# Mutating an antibody against a Corynebacterium YciI family protein

The target, a YciI family protein from an unclassified Corynebacterium: MTTFAIEYQYNPTSEKILEHRPKHREFLANLLKEGKLLASGPITEPAGSSLIIIRLAEGATIADAEAEMEKDPFHQEGALDARTFQVWDPVLNVFQD

The starting antibody Fv, numbered sequentially along each chain: VH: QVQLVESGGVVVQPGGSLRLSCAASGFTFSKHYMHWVRQAPGKGLEWVSLISGRGGSAHYSDSVKGRFTISRDNSKNSLYLQMNSLRTEDTALYYCAKDEGEYILLGILDAWGQGTLVTVSS VL: QSVLTQPPSASGTPGQRVTISCSGSSANIGKNIVNWYQHLPGTAPKLLIYSNRKRASGVPDRFSGSKSGTSASLAISGLQSEDEADYYCAAYDKIYRQVFGGGTKLTVL

Predicted structure:
Amino acid sequence: MTTFAIEYQYNPTSEKILEHRPKHREFLANLLKEGKLLASGPITEPAGSSLIIIRLAEGATIADAEAEMEKDPFHQEGALDARTFQVWDPVLNVFQD
Amino acid sequence: QVQLVESGGVVVQPGGSLRLSCAASGFTFSKHYMHWVRQAPGKGLEWVSLISGRGGSAHYSDSVKGRFTISRDNSKNSLYLQMNSLRTEDTALYYCAKDEGEYILLGILDAWGQGTLVTVSS
Amino acid sequence: QSVLTQPPSASGTPGQRVTISCSGSSANIGKNIVNWYQHLPGTAPKLLIYSNRKRASGVPDRFSGSKSGTSASLAISGLQSEDEADYYCAAYDKIYRQVFGGGTKLTVL
């Protein structure tokens, strides 16, 4: 399994973020149901970003992670200022397969 | 029910210092951004400052930056505003206000206190 | 002067529809939500409208909000004597900086 750390940057008080947050959460809930989401949540201090941790099949690439997140309503509706994708090795963690 | 009760407003001389308090109840205080908003006599509402739920991020209007410090003590459900180098234009009724968002900043002030009056006068 | 411009006063008779404007810019109203607050001096301000047009809990249907471009509007239909108050629009002008309009004193004649 290959794990990715995804960080979103956004204006937390923007109309687009507030409008699309419910469908964004639904999108992440579906990833959780598929076993692909390990954790997600807003970075609360400072405001205006979130961290999303996904796990895909062995040998998955950044391009595969980008494809997985392509349908996120925050991305589709242009609500984000930026996204970053990093391969992340959780050497010390409490996750279980 | 959500309640916010401000205190500490008094008459103080220019150049003086004063600390305001706001006691919060009826919600999980540590989850919410908190704000100070003021209203000078005969004027409208002016946003003063905000602080994140855990206190790690604080921001100020240009009119008070460098003179005022917002802080919180989550064990006491209390918000504070330390005001230094007070000026006559700081004379106002000071309100404590709760941001509606849990852990996030929404900018929607869904609960307010009754205010505490600060008068800066010689 | 606030960067959000409201008329300083408005008036109407009971039963009428009154609108209160709030003019801003692309930096604030153009991309950020607009909220409205009702304030009776001597009491706490009260959230009236949030996210441009959503009514806060307990707010009657005769209050409505709208936004177009860089301007927002609060409308009160079926005006009642208890609607006499000060009304403020608010929006973020940049991240972490909320601004209020100058306020509109509504008089019910």
């Amino acid at each position: 399994m290959t794990t990715f750390a995804i960080e979103y940057q956004y204006n937390p008080t923007s109309e687009k973020i507030l409008e699309h947050r419910p469908k964004h959460r639904e999108f992440l809930a579906n990833l959780l149901k598929e076993g692909k989401l390990l954790a997600s949540g807003p970075i609360t201090e400072p405001a205006g970003s979130s961290l999303i941790i996904i796990r895909l099949a062995e040998g998955a690439t950044i391009a595969d992670a980008e494809a997985e997140m392509e349908k996120d309503p925050f991305h589709q509706e242009g609500a984000l200022d930026a996204r970053t994708f990093q391969v992340w090795d959780p050497v010390l963690n409490v996750f279980q397969d | 029910q959500v309640q916010l009760v401000e205190s500490g407003g008094v008459v103080v001389q220019p150049g003086g210092s004063l600390r305001l308090s706001c006691a919060a109840s009826g919600f999980t205080f540590s989850k919410h951004y908190m704000h100070w908003v003021r209203q000078a006599p005969g004027k409208g509402l002016e946003w003063v400052s905000l602080i994140s739920g855990r206190g790690g991020s604080a921001h100020y209007s240009d009119s008070v930056k460098g003179r005022f410090t917002i802080s919180r003590d989550n064990s006491k459900n209390s918000l504070y505003l330390q005001m230094n180098s007070l000026r006559t234009e700081d004379t106002a009724l000071y309100y404590c206000a709760k941001d509606e968002g849990e852990y996030i900043l929404l900018g929607i002030l869904d609960a307010w206190g009754q205010g505490t009056l600060v008068t800066v006068s010689s | 002067q606030s960067v959000l411009t409201q008329p300083p006063s408005a008036s109407g008779t009971p039963g009428q529809r009154v609108t209160i404007s709030c003019s801003g810019s692309s930096a604030n109203i153009g991309k950020n939500i607009v909220n409205w607050y009702q304030h009776l001096p001597g009491t706490a301000p009260k959230l009236l409208i949030y996210s441009n047009r959503k009514r806060a809990s307990g707010v009657p249907d005769r209050f409505s909000g709208s936004k177009s471009g860089t301007s927002a509007s609060l409308a009160i239909s079926g005006l009642q004597s208890e609607d006499e108050a000060d009304y403020y629009c608010a929006a973020y002008d940049k991240i972490y900086r909320q601004v209020f309009g100058g306020g509109t004193k509504l008089t019910v004649l």

The site combined two target loops, Asn11 to Ser14 and Thr44 to Ala47, with helical Glu15, Leu18 and Arg21 and strand residue Pro42. Initially, the heavy chain met Glu45, the light chain met Glu15, and both touched the surface between. Every structure and change in binding here was computed, not measured.

## Light-chain lysine 54 to tyrosine

With this mutation, predicted affinity fell. Lys54, in CDR-L2, had made no steady target contact, and the mutant could not be placed reliably, so contacts offered no explanation.

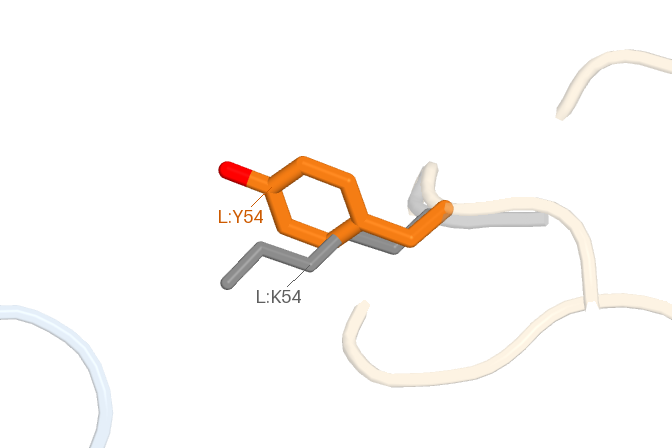
Light-chain lysine 54 to tyrosine, overlaid on the earlier pose, with the old side chain gray and the new orange; target residues, blue elsewhere, are too distant to appear. The close-ups each come from a single predicted structure, whose polar contacts are dashed; only those that persist from model to model count as bonds in the text.

## Light-chain isoleucine 33 to phenylalanine

Predicted affinity dropped. In CDR-L1, Ile33 had packed against target Glu15 and Leu18 and shared a backbone hydrogen bond with Thr13. A rigid ring may have fitted poorly there, though the mutant's pose was uncertain.

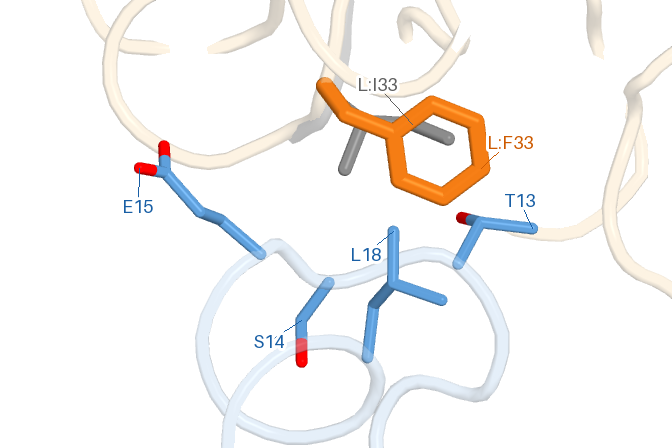
Light-chain isoleucine 33 to phenylalanine, near target Thr13, Glu15 and Leu18.

## Heavy-chain glycine 55 to glutamate

This design's predicted affinity fell. Gly55, in CDR-H2, had only grazed target Glu45. Repulsion between the two acids was plausible, but no dependable pose supported it.

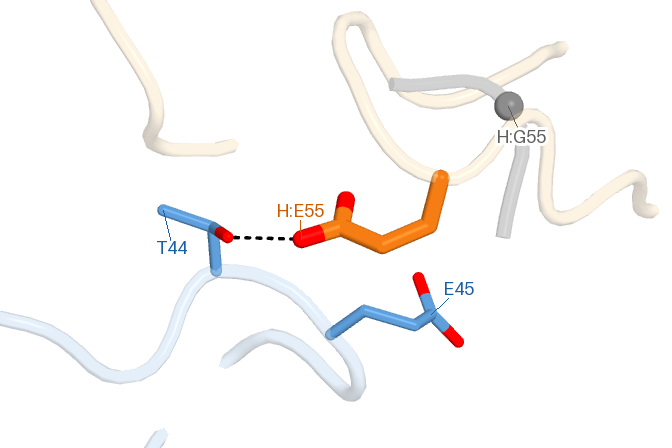
Heavy-chain glycine 55 to glutamate, beside target Thr44 and Glu45.

## Heavy-chain glycine 53 to leucine

The mutation lowered predicted affinity. Gly53 also skimmed target Glu45. Leucine might have crowded CDR-H2 or restricted its backbone, although the complex remained unresolved.

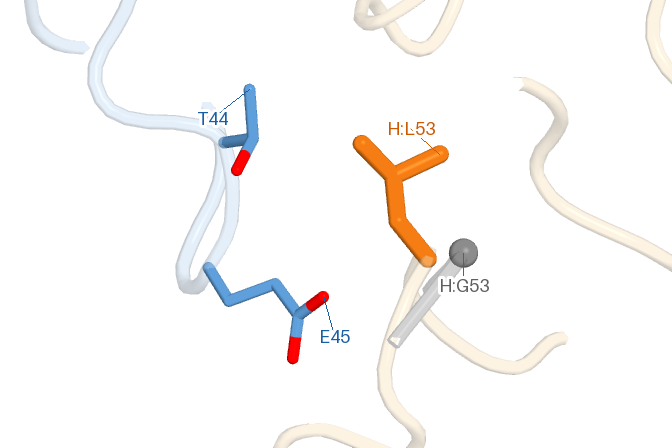
Heavy-chain glycine 53 to leucine, overlaid on the earlier pose near target Thr44 and Glu45.

## Heavy-chain serine 57 to aspartate, light-chain asparagine 52 to histidine

Predicted affinity rose sharply, and both mutations were carried forward. Ser57 had brushed target Glu45 and Pro46, whereas Asp57 packed against Glu45 despite their like charges. In CDR-L2, His52 replaced a hydrogen bond to target Glu15 with packing. Heavy-chain Arg54 lost its backbone bond to Glu45. Closer fit around the glutamates may have helped, but neither mutation could be credited separately.

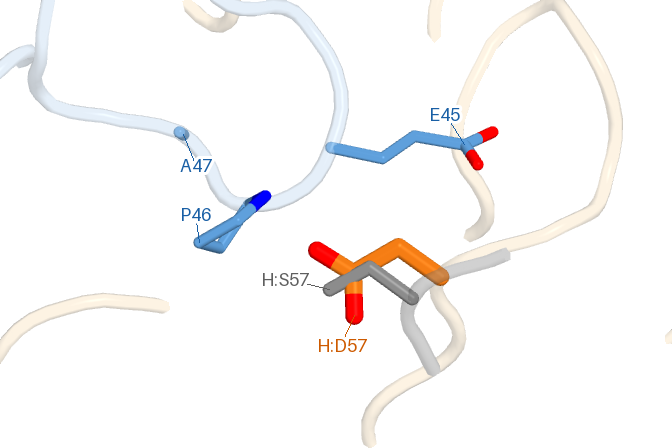
Heavy-chain serine 57 to aspartate, beside target Glu45, Pro46 and Ala47.

## Heavy-chain leucine 105 to tyrosine, light-chain serine 51 to asparagine

Against the new best design, predicted affinity fell. In CDR-H3, Tyr105 kept leucine's packing on target Thr13 and Ala47, adding packing and a backbone bond with Pro12. Asn51 bonded to target Glu15, where serine had grazed Leu18. These added contacts left the decline unexplained.

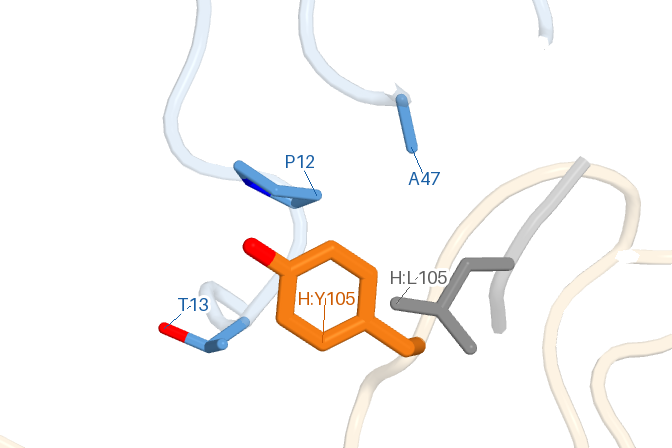
Heavy-chain leucine 105 to tyrosine, against target Pro12, Thr13 and Ala47.

## Heavy-chain arginine 54 to lysine, light-chain isoleucine 33 to asparagine

A steep fall in predicted affinity followed. Arg54 had formed a salt bridge with target Glu45 in the best design so far; lysine offered only a backbone bond. Asn33 kept isoleucine's contacts and added bonds to the target backbone at Thr13 and Ser14, while light-chain Asn32 lost its Thr13 bond. The missing bridge, or a polar group against greasy Leu18, may have been costly.

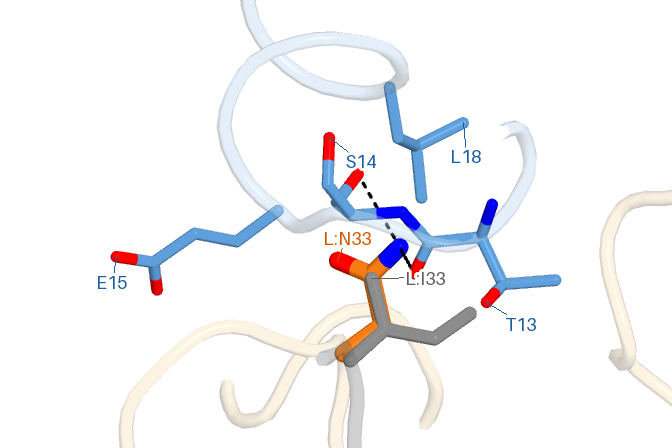
Light-chain isoleucine 33 to asparagine, beside target Thr13, Ser14, Glu15 and Leu18.

## Heavy-chain tyrosines 33 and 103 to phenylalanine

Predicted affinity fell steeply. Without its hydroxyl, position 33 in CDR-H1 lost its hydrogen bond to the backbone of target Thr44. Position 103 stayed peripheral, and heavy-chain Leu105 stopped packing on target Ala47. The broken bond seemed the likelier cause, though the mutations came together.

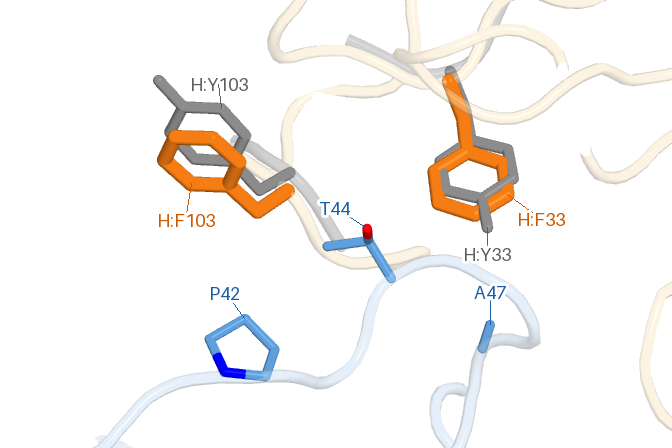
Heavy-chain tyrosines 33 and 103 to phenylalanine, near target Pro42, Thr44 and Ala47.

## Heavy-chain leucine 105 to aspartate and leucine 106 to phenylalanine

The pair reduced predicted affinity. Asp105 left target Thr13 and Ala47 for Ile17 and a salt bridge with Arg21. Phe106, replacing a lightly touching leucine, filled the vacated patch and bonded to Pro12's backbone. This rearrangement may have cost more than it gained, since heavy-chain Tyr33 lost its Thr44 bond and packing on both glutamates diminished.

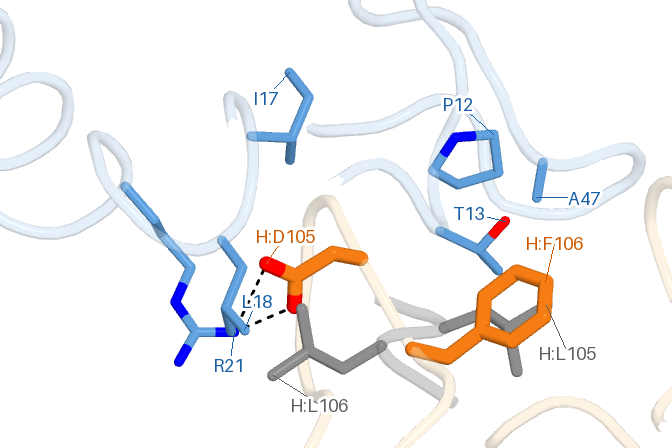
Heavy-chain leucine 105 to aspartate and leucine 106 to phenylalanine, with the old binder overlaid on the new pose near target Thr13, Arg21 and Ala47.

## Heavy-chain tyrosine 33 to glutamine

Predicted affinity plunged. Glutamine made no steady contact, giving up the bond to target Thr44, and light-chain Ile33 lost its backbone bond to Thr13. Polarity alone apparently could not replace a hydroxyl held out on a rigid ring.

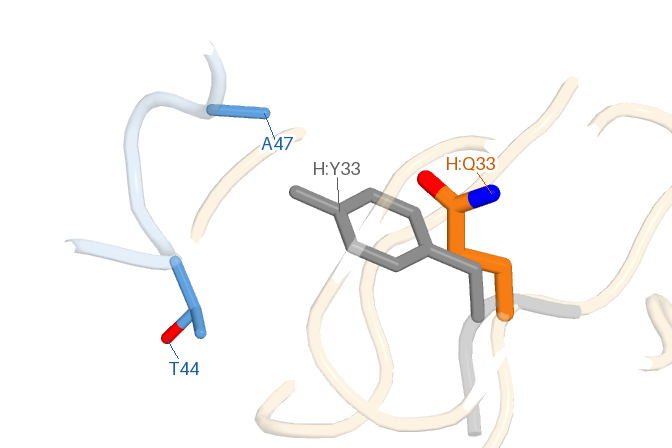
Heavy-chain tyrosine 33 to glutamine, near target Thr44 and Ala47.

## Heavy-chain aspartate 57 to asparagine and leucine 105 to serine

Together these brought a large fall in predicted affinity. Asp57 had packed on target Glu45, and Leu105 on Thr13 and Ala47. Serine may have left a nonpolar patch uncovered, but the pose was too doubtful to tell.

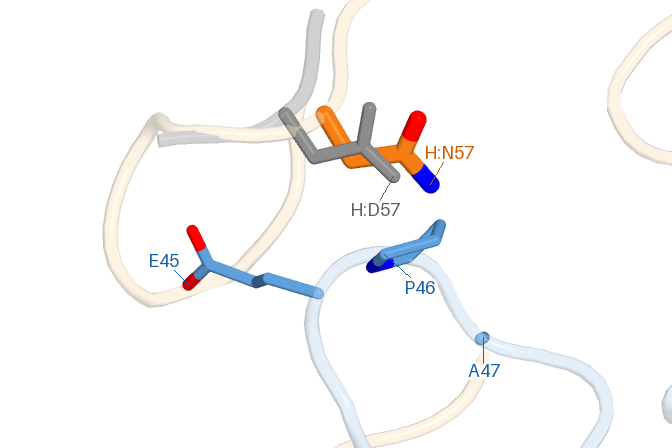
Heavy-chain aspartate 57 to asparagine, beside target Glu45, Pro46 and Ala47.

## Heavy-chain tyrosine 103 to arginine, light-chain histidine 52 to tyrosine

Predicted affinity rose, making this the best design so far. Arg103, like tyrosine, only skimmed the target near Thr44, and Tyr52 kept the packing on Glu15. Light-chain Ser51 gained a Glu15 bond and Ile33 packed on Thr13, while light-chain Lys67 lost its Glu15 salt bridge and heavy-chain Ser52 its Glu45 packing. Arginine's charge might have suited the acidic target, but contacts singled out neither mutation.

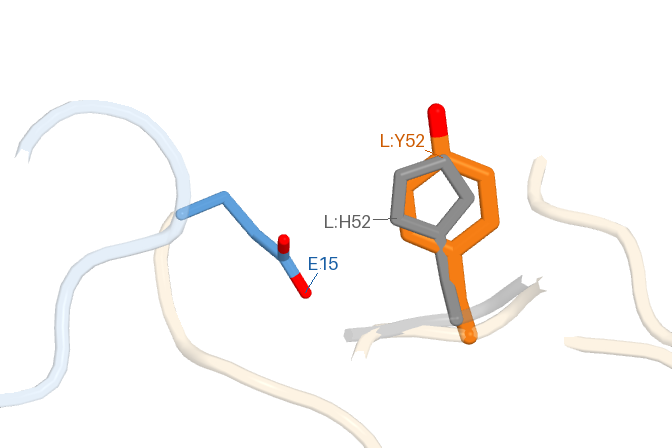
Light-chain histidine 52 to tyrosine, against target Glu15.

## Heavy-chain tyrosine 33 to asparagine, light-chain tyrosine 96 to isoleucine

Predicted affinity dropped sharply. Both tyrosines had bonded to the target backbone, Tyr33 at Thr44 and Tyr96, in CDR-L3, at Ala47, against which it also packed. Asparagine was probably too short, and isoleucine had no hydroxyl to offer, though no trustworthy pose emerged to confirm either idea.

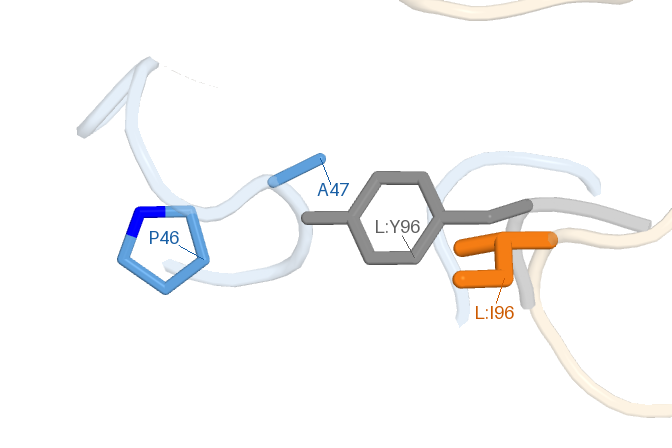
Light-chain tyrosine 96 to isoleucine, overlaid on the earlier pose near target Pro46 and Ala47.

## Heavy-chain leucine 105 to phenylalanine and leucine 106 to aspartate

Predicted affinity held about level, and the design was not kept. Phe105 extended the packing from target Thr13 to Pro12 and Ala47. Asp106 gave up target Leu18, which heavy-chain Ile108 covered instead. At Glu15, the light-chain Lys67 bridge replaced the Ser51 bond. Gains and losses may have cancelled.

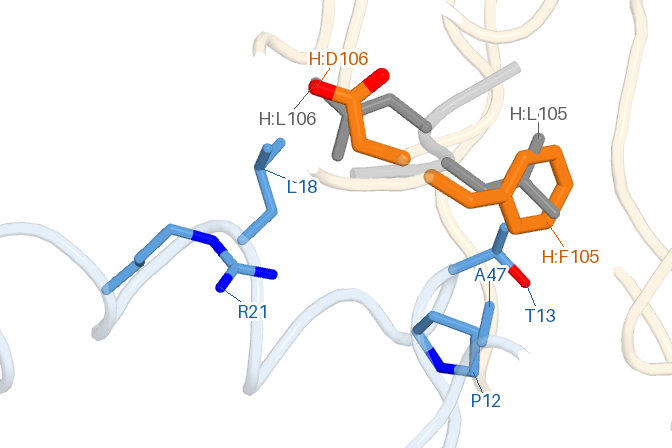
Heavy-chain leucine 105 to phenylalanine and leucine 106 to aspartate, near target Pro12, Thr13, Leu18 and Ala47.

## Heavy-chain leucine 106 to aspartate, light-chain isoleucine 33 to leucine

This time predicted affinity fell. Asp106 again stopped packing on target Leu18, which heavy-chain Ile108 and light-chain Tyr50 took up. Leu33 kept isoleucine's contacts and added Ser14 and Glu15, where the Lys67 bridge again replaced the Ser51 bond. Aspartate may have been a liability that Phe105 had previously offset, or leucine may have fitted less well.

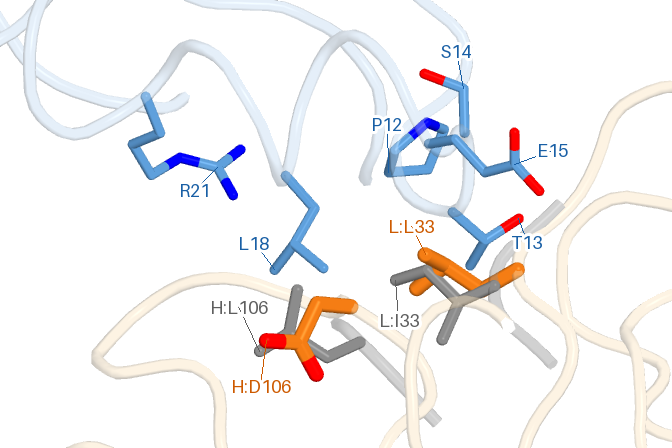
Light-chain isoleucine 33 to leucine and heavy-chain leucine 106 to aspartate, near target Thr13, Ser14, Glu15 and Leu18.

## Light-chain lysine 31 to glutamine and asparagine 32 to isoleucine

The fall in predicted affinity was large. In CDR-L1, Lys31 had shared a backbone bond with target Glu15, and Asn32 had bonded to Asn11. Removing a polar side chain and a positive charge near an acid could have hurt, but the mutant's placement was unreliable.

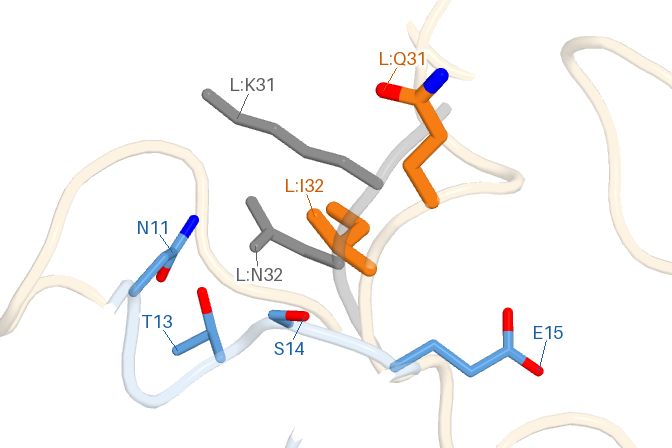
Light-chain asparagine 32 to isoleucine and lysine 31 to glutamine, near target Asn11, Thr13, Ser14 and Glu15.

## Light-chain tyrosine 92 to histidine

Predicted affinity rose, and the mutation was carried forward. In CDR-L3, histidine packed on target Thr13 as tyrosine had, while heavy-chain Ser52 regained its packing on Glu45. The smaller ring may have let the antibody settle better, though the local contacts showed no clear reason.

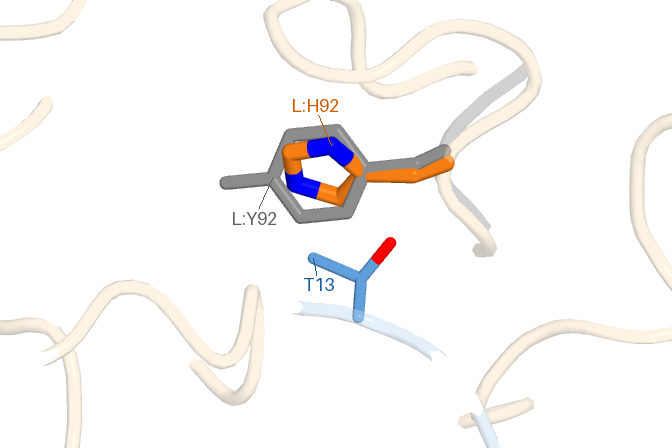
Light-chain tyrosine 92 to histidine, against target Thr13.

## Heavy-chain leucine 106 to tyrosine, light-chain tyrosine 52 to serine

These mutations lowered predicted affinity. Tyr106 kept the packing on target Leu18 and reached Arg21, while Ser52 traded packing on Glu15 for a hydrogen bond. Light-chain Ile33 and Lys67 gained Glu15 contacts, but Lys31 lost its backbone bond there, and both Ile33 and heavy-chain Leu105 stopped packing on Thr13. That looser hold on Thr13 may have outweighed the gains.

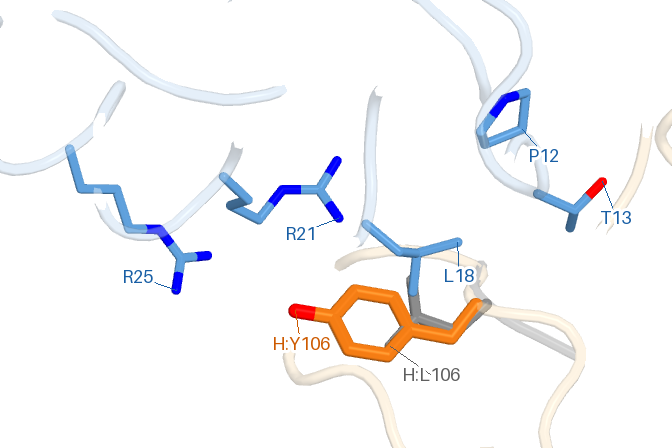
Heavy-chain leucine 106 to tyrosine, near target Thr13, Leu18 and Arg21.

## The final design and what the target wanted

The best design overall: VH: QVQLVESGGVVVQPGGSLRLSCAASGFTFSKHYMHWVRQAPGKGLEWVSLISGRGGDAHYSDSVKGRFTISRDNSKNSLYLQMNSLRTEDTALYYCAKDEGERILLGILDAWGQGTLVTVSS VL: QSVLTQPPSASGTPGQRVTISCSGSSANIGKNIVNWYQHLPGTAPKLLIYSYRKRASGVPDRFSGSKSGTSASLAISGLQSEDEADYYCAAHDKIYRQVFGGGTKLTVL

It carried heavy-chain Asp57 and Arg103 with light-chain Tyr52 and His92. Its predicted affinity was far above that of the start, and its interface was modelled with confidence.

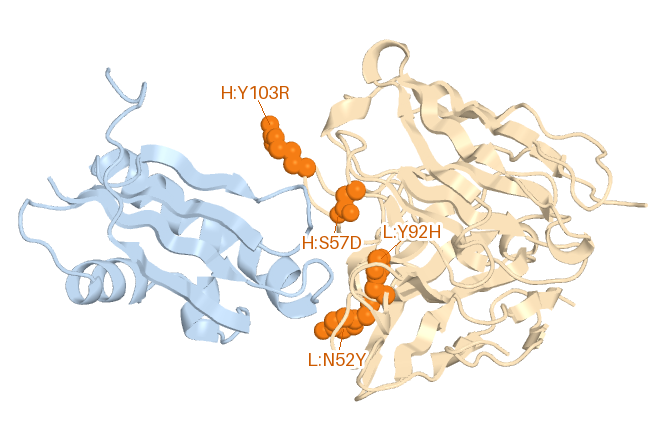
The final complex, with the target pale blue, the antibody pale orange and the mutated side chains as orange spheres.

The predictions favored tyrosines bonded to the backbone of the target's Thr44 to Ala47 loop: heavy-chain Tyr33 most clearly, and light-chain Tyr96 on weaker evidence. Around target Glu45, they favored heavy-chain Ser52, Arg54 and Asp57, with glycines left at 53 and 55. At target Glu15, they leaned toward a ring at light-chain 52, alongside the Ser51 hydrogen bond and a salt bridge from light-chain Arg53.

Across target Pro12, Thr13, Leu18 and Pro42, the preferred cover was largely nonpolar: heavy-chain Ile104, Leu105 and Leu106, and light-chain Ile33 and Ile95. Histidine was favored over tyrosine at light-chain 92, and light-chain Lys31 and Asn32 supplied bonds along the same target loop.

The predictions argued against replacing either Tyr33 of the heavy chain or Ile33 of the light chain, and against small polar residues at heavy-chain 105. Extra contacts alone did not reliably raise predicted affinity, and because many mutations came in pairs, their individual contributions remained uncertain.